Side-chain replacements in a minibinder against a Holliday junction resolvase

The target was a Holliday junction resolvase from Chloroflexota.

Target sequence: MFTKNSRNRYDKKDSLELGRRAEDAFARLAIQHGFKVTASSGKENIDEHIDYVIERDGKSHKVDVKSIKRKSRGDKELQDEFLWIELHSVRKNNQGWLYDGKADLIAFELKESFRIVERLELIKLVEKLLDFEAKVTSSKEALYKVYSRKDRYDLLTMIKSEDLVGIKYVDWEK

Starting binder sequence: MNLKEALREVAKEMFESFTGSDEDYRRLSKKFPDFTEEQIEEIFELAMQFIKGVEEDTGDDDISNETLIELIVDILLDELEQ

Here is the predicted structure of the unmutated complex.
């Protein structure tokens, strides 16, 4: 629950906890699958969008974990039919985790699993699915379109979680 | 410039000009001599934890970048009280 003033509509604790829970759950699953898991430094997280480095059989992978989300901020229920993709960060000079991130893998949290894909393959998929000329200002219309908000730098789109099966993926059950 | 105003100006730089390079950390510590490079990194680390929640908790809202900056300043001030 955020401050007593009207400037803050976000629940600070809820936002921080949602991300941490997904990261912790992913790390436990990676260990169960035989990986050594190392948390990234603050600088690696800020600048490269990396949560973990996982290592097995002499190979290492940089992983960015994406928590399960509501379809819209106003919804009460989490859902895993749709995934939000960041095309540009809230920061003016950063294209966000997809384009400017350095992760090898993106691990999307679903209700019963994590779906793990290669970031570079996800870029190709997103560019195939999206109509980059379709600009919308409502989250209800964001599927395969460019969603923006007034006085914000960030650009988002929505895809279906099932779209990920069109590229190489691995599911890890929770 | 008081601490709150200094934090606001540093947070503005994160949104407006910061690219993530080591040169940017050096540039910012020179521009804001009240903070070392390490302190700027710590400020950004906490701010980015909050921003990740915002970026991943999407939906129709009317919160501007300026409002996000004020929320970040509030979080930074609360953290410093601890």
């Amino acid at each position: 629950m955020f401050t007593k003033n009207s400037r803050n509509r976000y629940d600070k604790k809820d936002s921080l906890e949602l991300g941490r829970r997904a990261e912790d759950a992913f790390a436990r699953l990676a260990i169960q699958h035989g990986f050594k898991v190392t948390a990234s430094s603050g600088k690696e997280n800020i600048d490269e969008h990396i949560d973990y480095v996982i290592e097995r059989d002499g190979k290492s992978h940089k992983v960015d974990v994406k928590s399960i989300k509501r379809k819209s901020r106003g919804d009460k229920e989490l859902q895993d039919e749709f995934l939000w993709i960041e095309l540009h960060s809230v920061r003016k000079n950063n294209q966000g985790w997809l384009y400017d991130g350095k992760a090898d893998l993106i691990a999307f949290e679903l209700k019963e699993s994590f779906r793990i894909v290669e970031r570079l393959e996800l870029i190709k998929l997103v560019e195939k699915l999206l109509d980059f000329e379709a600009k919308v200002t409502s989250s209800k219309e964001a599927l395969y379109k460019v969603y923006s908000r007034k006085d914000r730098y960030d650009l988002l789109t929505m895809i279906k979680s099932e779209d990920l099966v069109g590229i190489k993926y691995v599911d890890w059950e929770k | 410039m008081n601490l709150k105003e200094a934090l606001r100006e540093v947070a503005k730089e994160m949104f407006e000009s910061f690219t993530g390079s080591d040169e940017d950390y050096r540039r910012l510590s020179k521009k804001f001599p009240d903070f070392t490079e390490e302190q700027i990194e710590e400020i950004f680390e906490l701010a980015m934890q909050f921003i990740k929640g915002v970026e991943e908790d999407t939906g129709d809202d009317d919160i501007s970048n300026e409002t996000l900056i004020e929320l970040i300043v509030d979080i930074l001030l609360d953290e410093l009280e601890q």

All structures and outcomes were computed predictions rather than measurements.

Mutant 1. Compared with the starting baseline, p.Thr19Pro + p.Asn65Ile produced looser predicted binding. In helix 4, Ile65 kept asparagine's contacts with target Asp151 and Arg152 and added packing against Tyr153. Pro19 merely grazed target Asp47, and binder Thr58 lost a main-chain hydrogen bond to target Arg73. Proline may have strained its loop, but the two effects could not be separated.

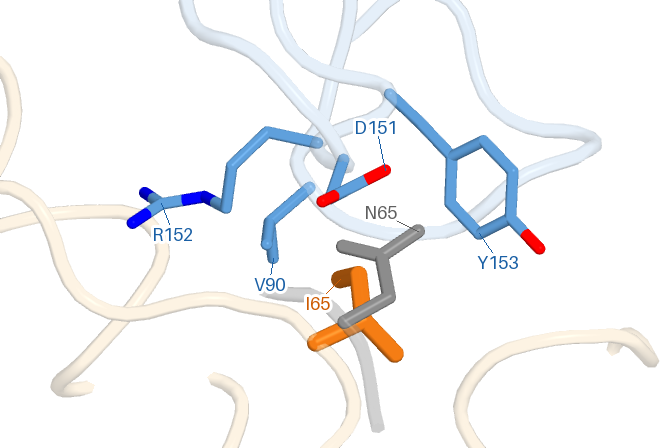
Replacement p.Asn65Ile near target Asp151, Arg152 and Tyr153, with the old side chain gray, the new one orange and target residues blue. In every panel, a dashed line is a polar contact in that particular model; the text counts only contacts that most of the models share.

Mutant 2. The p.Asp22Tyr + p.Asp62Gly + p.Leu71Phe mutant performed worse than the baseline in the prediction. In helix 2, Tyr22 lay against target Lys43 but lacked the charge to keep aspartate's salt bridge. In helix 4, Phe71 gave up leucine's packing on target Asn8 and only brushed Arg9. Loop position 62 had no stable contact either way, and the binder shifted on the target.

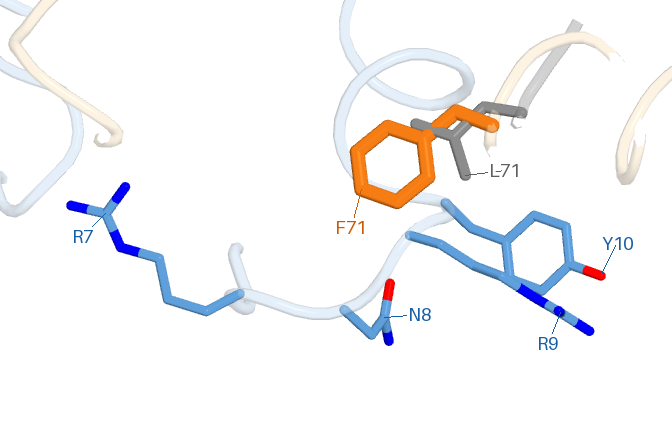
Replacement p.Leu71Phe near target Arg7, Asn8, Arg9 and Tyr10.

Mutant 3. For p.Thr19Tyr + p.Ile51Phe + p.Gly59Leu + p.Asp78Trp, the predicted effect was strongly unfavorable. The complex could not be modelled reliably, so no new contacts could explain the result. Previously, Ile51 had packed on target Val90, the Gly59 backbone had bonded to target Tyr147, and Asp78 had paired with target Lys12. The combined bulk may have been too much to accommodate.

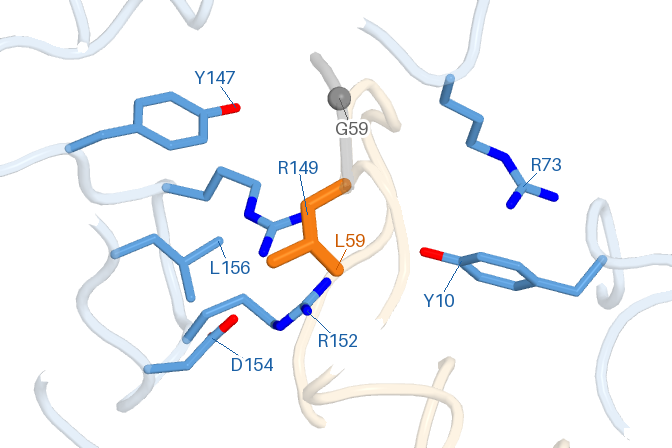
Replacement p.Gly59Leu, laid onto the earlier design's pose, near target Arg73, Tyr147, Arg149 and Leu156.

Mutant 4. With p.Glu16Met + p.Glu70Asn included, the binder was expected to underperform the baseline. In helix 1, Met16 packed on target Lys92 but lost glutamate's hydrogen bond and packing with Tyr153, suggesting that a polar group was useful there. The shorter Asn70, in helix 4, no longer rested on target Arg7, and the pose moved.

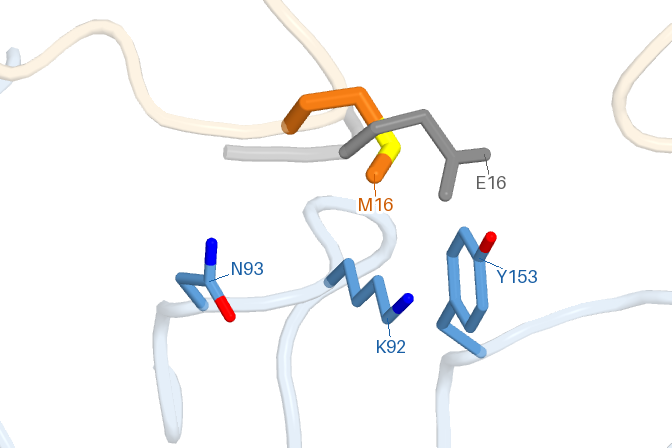
Replacement p.Glu16Met near target Lys92, Asn93 and Tyr153.

Mutant 5. Following p.Glu56Thr + p.Gly59Gln + p.Asn65Ile + p.Asp78Glu, the binder was predicted to bind more strongly, and it became the baseline. In helix 3, Thr56 traded salt bridges with target Lys66 and Lys69 for a hydrogen bond to Ser67 and packing on Leu18 and Ser67. Where loop residue Gly59 had offered only backbone, glutamine reached target Lys69, Trp84 and Leu156, plausibly burying more surface. Ile65 packed on target Arg152 and Tyr153, while Glu78 preserved the salt bridge to target Lys12. The gain belonged to the set as a whole.

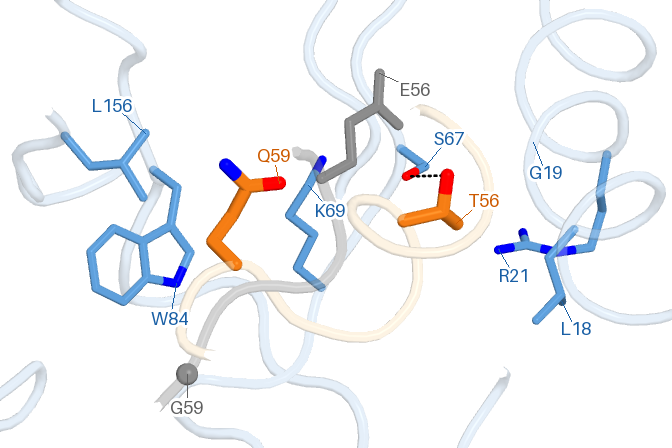
Replacements p.Glu56Thr + p.Gly59Gln near target Leu18, Ser67, Lys69, Trp84 and Leu156.

Mutant 6. Next came p.Glu16His + p.Ser64Thr, which gave a tighter predicted binder and was carried forward. His16 retained the hydrogen bond and packing with target Tyr153, although the main-chain bond to Asn93 disappeared. A polar ring may suit a tyrosine neighbor by offering both a flat face and a hydrogen-bonding edge. Loop residue Thr64 added only a glancing contact with target Arg152, so the contacts left the gain largely unexplained.

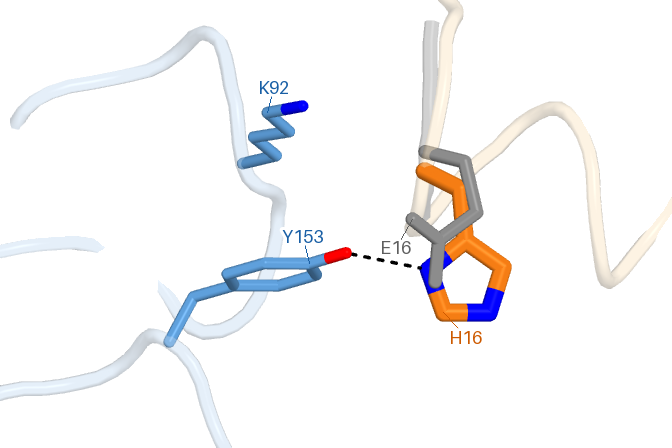
Replacement p.Glu16His near target Lys92 and Tyr153.

Mutant 7. Relative to the baseline, p.His16Glu + p.Gly20Ile + p.Gly53Ala produced much looser modelled binding. Glu16 formed a salt bridge with target Lys92 and still bonded to Tyr153. Both glycines had scarcely met the target, whereas Ile20, in a loop, now packed on its Ile46, and Ala53, in helix 3, on its Leu16. However, the pose shifted and binder Glu41 lost contacts with target Gly42 and Lys43. The added side chains may have displaced the binder.

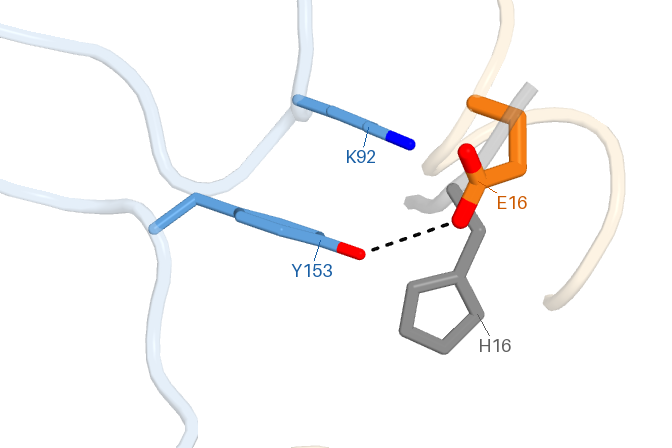
Replacement p.His16Glu near target Lys92 and Tyr153.

Mutant 8. The p.His16Glu + p.Phe18Ala mutant performed far worse than the baseline in the prediction. Glu16 kept histidine's contacts with target Tyr153. Loop residue Phe18 had lightly touched target Ile46, Asp47, Arg91 and Asn93, but alanine brushed only Arg91. Binder Asp22 and Tyr25 also lost hold of target Lys43, so the phenyl ring may have supported that edge of the interface.

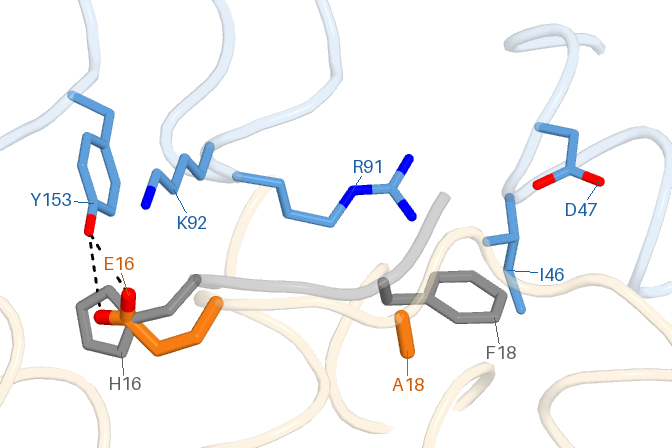
Replacements p.His16Glu + p.Phe18Ala near target Ile46, Asp47, Arg91, Lys92 and Tyr153.

Mutant 9. For p.Thr19Pro + p.Ile63Ser, the computed verdict was strongly unfavorable. No trustworthy binding arrangement emerged, leaving the cause uncertain. In the baseline, Thr19 had grazed target Asn93 and the Ile63 backbone had bonded to target Arg152. Both lay in loops, whose shapes could have been altered by rigid proline or by the loss of a hydrophobic side chain.

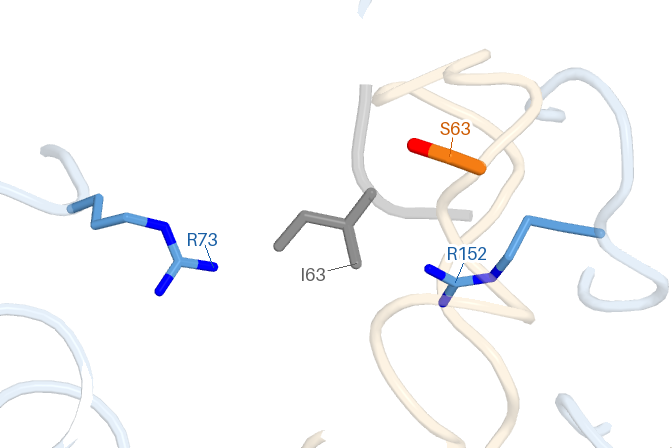
Replacement p.Ile63Ser, laid onto the earlier design's pose, near target Arg73 and Arg152.

Mutant 10. Carrying p.Leu46Ile + p.Met48Arg + p.Gln49Lys + p.Leu68Ser, the binder was expected to fall far short of the baseline. In helix 3, Arg48 exchanged packing on target Arg91 for salt bridges with Glu23 and Asp51. Lys49, however, lost glutamine's packing on target Leu16 and Arg20 and placed a positive charge beside that arginine. Ile46 and Ser68 made little or no contact, and the pose changed. Charge repulsion may have helped outweigh the new salt bridges.

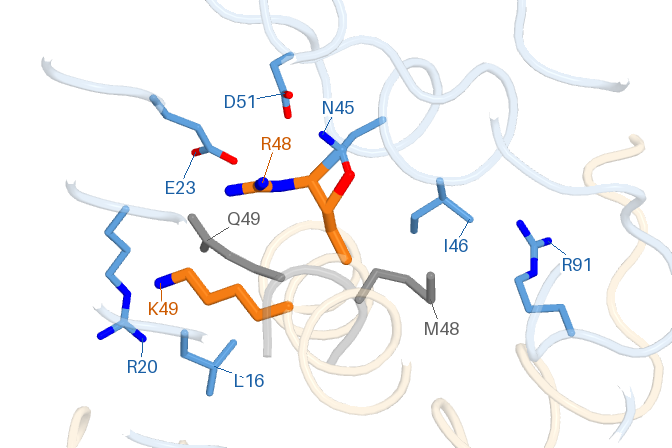
Replacements p.Met48Arg + p.Gln49Lys near target Leu16, Arg20, Glu23, Asp51 and Arg91.

Mutant 11. Following p.Thr56Asp + p.Ile63Ser, the binder was predicted to bind much more weakly. Asp56 paired with target Lys66 but gave up threonine's hydrogen bond to Ser67 and packing on Lys69. Ser63 kept the main-chain bond to target Arg152 and added a hydrogen bond to Asn8. The binder nevertheless shifted, with its Glu41 leaving target Gly42 and Lys43. As in mutant 9, the loop may have needed isoleucine's bulk.

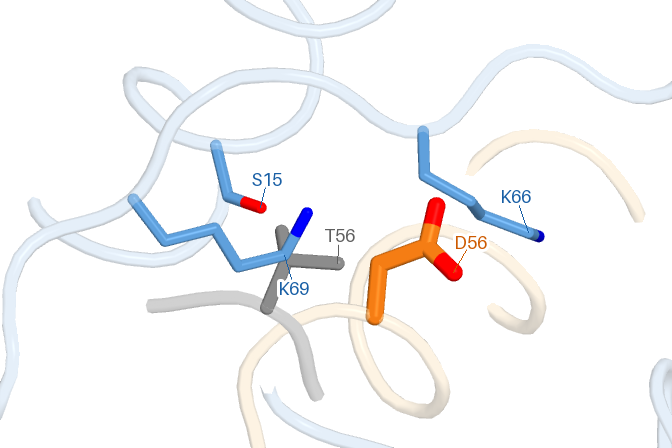
Replacement p.Thr56Asp near target Ser15, Lys66 and Lys69, with the old binder laid onto the new pose.

Mutant 12. Next came p.Phe50Leu + p.Leu71Val, which gave a looser predicted binder than the baseline. Phe50 in helix 3 and Leu71 in helix 4 had both packed on target Lys12. Leu50 contacted target Leu16 instead, and Val71 had no lasting partner. The smaller side chains probably left the lysine's hydrocarbon stem less well covered.

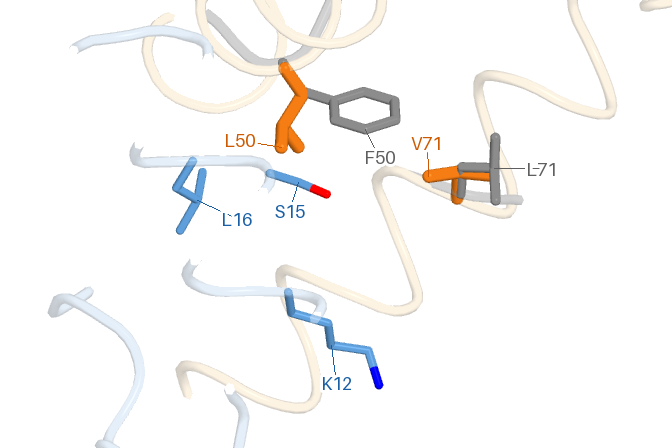
Replacements p.Phe50Leu + p.Leu71Val near target Lys12, Ser15 and Leu16.

Mutant 13. Compared with the baseline, p.Lys52Glu + p.Leu71Asn produced about equivalent predicted binding and was not retained. In helix 3, Lys52 had paired with target Glu23 and Asp51 while lying near the like-charged Lys66. Glu52 paired with that lysine but approached the acidic Glu23 and Asp64, so either charge apparently met both attraction and repulsion. Asn71 maintained packing on target Lys12 and added a hydrogen bond to it.

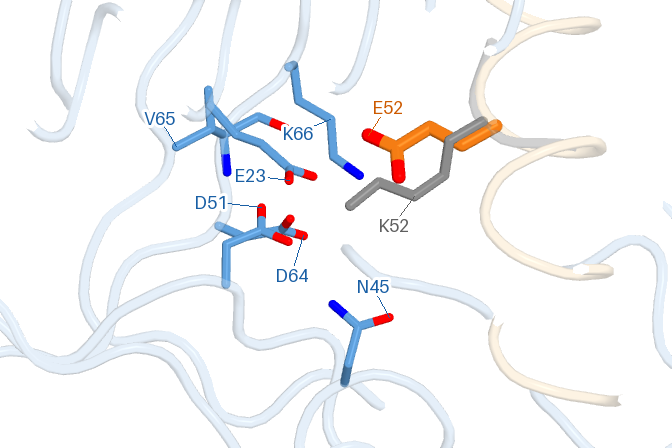
Replacement p.Lys52Glu near target Glu23, Asp51, Asp64 and Lys66.

Mutant 14. The p.Phe15Val + p.Ile51Leu + p.Asp61Glu mutant performed worse than the baseline in the prediction. In helix 1, Val15 kept the main-chain bond to target Lys92 but packed on Tyr153 rather than Val90. Leu51, like isoleucine, rested on target Val90. Loop residue Asp61 had hydrogen-bonded to target Ser139 and Tyr147, whereas the longer glutamate only skimmed them. Either loss could have contributed, and the pose also moved.

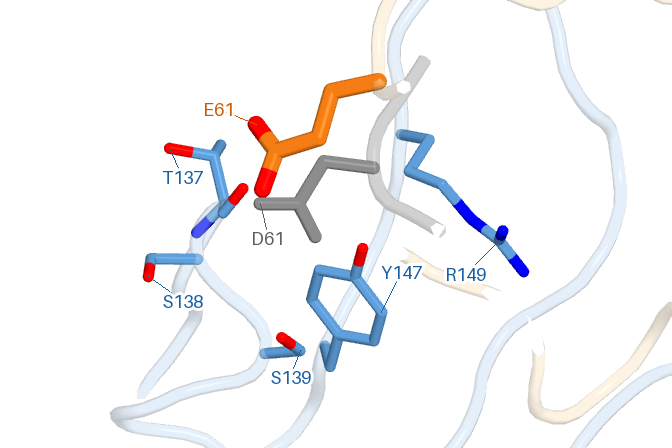
Replacement p.Asp61Glu near target Thr137, Ser138, Ser139 and Tyr147.

Mutant 15. For p.Ile43Leu + p.Glu45Tyr + p.Thr56Gln, the predicted effect was favorable, and this mutant became the baseline. All three positions lay in helix 3, although residue 43 had no stable target contact before or after. Tyr45 packed on target Asn45 and Ile46, where glutamate had touched Gly42 and Ile46. Gln56 kept threonine's contacts with target Ser67 and Lys69 and also packed against the serine, while binder Gln49 gained a hydrogen bond to target Asn45. The aromatic face and longer amide side chain plausibly improved the fit.

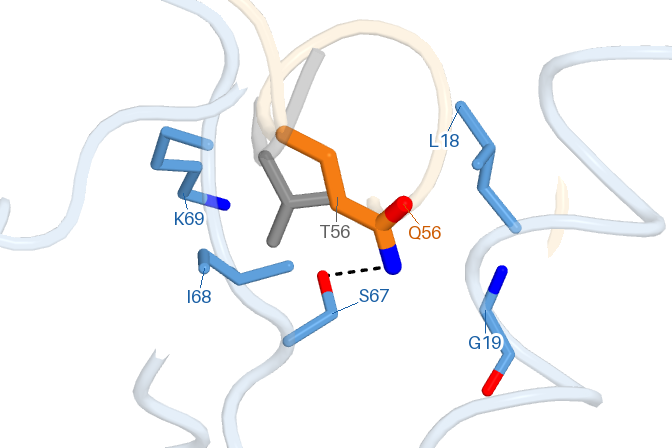
Replacement p.Thr56Gln near target Ser67, Ile68 and Lys69.

Mutant 16. With p.Glu41Lys + p.Glu55Gln + p.Gln56Asp + p.Leu71Tyr included, the binder was expected to underperform the baseline by a wide margin. Lys41 lost glutamate's hydrogen bonds to the backbone of target Gly42 and Lys43. Neutral Gln55 gave up the salt bridge with target Arg152, and Asp56 lost the hydrogen bond to target Ser67. Tyr71 still packed on target Lys12. Removing several polar anchors along helix 3 was the likely cost.

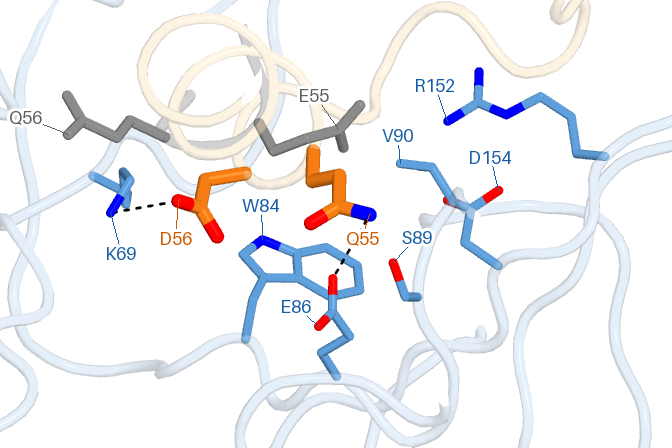
Replacements p.Glu55Gln + p.Gln56Asp near target Lys69, Glu86, Arg152 and Asp154.

Mutant 17. Following p.Gln59Met + p.Ile65Asn, the binder was predicted to bind much more weakly. Met59 kept the packing on target Trp84, Tyr147 and Leu156 but could not reproduce glutamine's side-chain hydrogen bond to Arg149, bonding to it through the backbone instead. Binder Asp60 also lost its bond to that arginine. Asn65 retained packing on target Arg152 and Tyr153 and gained bonds to Asp151. The amide at 59 may have mattered, but the contacts did not fully account for so large a drop.

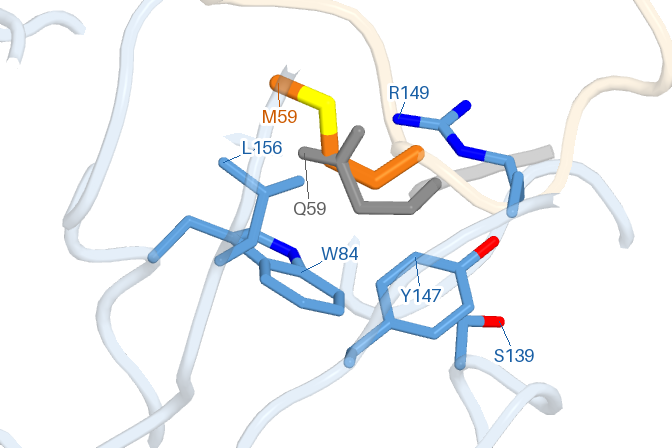
Replacement p.Gln59Met near target Trp84, Tyr147, Arg149 and Leu156.

Mutant 18. Next came p.Asp57Lys + p.Asp61Glu, which was modelled to bind about as tightly as the baseline and was not retained. Loop residue Lys57 gave up salt bridges with target Arg70 and Arg73 but packed on Arg70 and bonded to its main chain. Glu61 exchanged aspartate's bonds to target Ser139 and Tyr147 for a backbone bond to Arg149. These new contacts may have offset the losses.

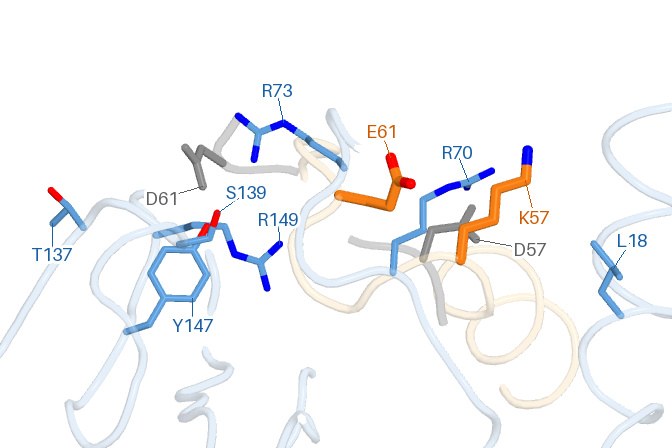
Replacements p.Asp57Lys + p.Asp61Glu near target Arg70, Arg73, Ser139, Tyr147 and Arg149.

The best design overall was mutant 15, which was predicted to bind far better than the starting binder, with a confidently modelled interface. It carried p.Glu16His + p.Ile43Leu + p.Glu45Tyr + p.Glu56Gln + p.Gly59Gln + p.Ser64Thr + p.Asn65Ile + p.Asp78Glu.

Final binder sequence: MNLKEALREVAKEMFHSFTGSDEDYRRLSKKFPDFTEEQIEELFYLAMQFIKGVEQDTQDDDITIETLIELIVDILLEELEQ

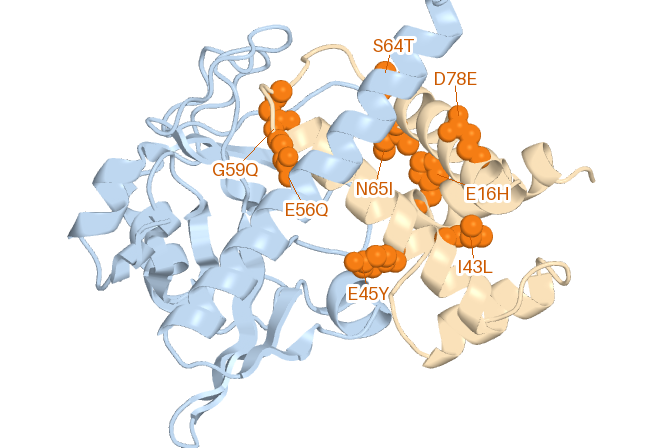
The whole final complex, with the target pale blue, the binder pale orange and side chains that differ from the start as orange spheres.

Although no replacement was tried alone, the predictions favored binder side chains that combined packing with hydrogen bonding: His16 at target Tyr153, Gln56 at target Ser67 and Lys69, and Gln59 at target Trp84, Tyr147, Arg149 and Leu156. They favored hydrophobic or aromatic cover from Phe15 and Ile51 on target Val90, Tyr45 on target Ile46, Ile65 on target Arg152 and Tyr153, and Phe50 and Leu71 on target Lys12, although asparagine appeared tolerable at 71. The favored designs also kept the acidic binder residues Asp22 and Glu41 at target Lys43, and Glu55 at target Arg152. Binder positions 52, 57 and 61 seemed more accommodating.

The predictions disfavored combinations that put proline at binder position 19, aspartate at 56, a purely hydrophobic side chain at 59, or lysine at 49 beside target Arg20. They also disfavored those that shrank Phe18 or Ile63, or enlarged Gly20 and Gly53. Additional salt bridges were not enough to improve predicted binding when the binder shifted away from its established contacts.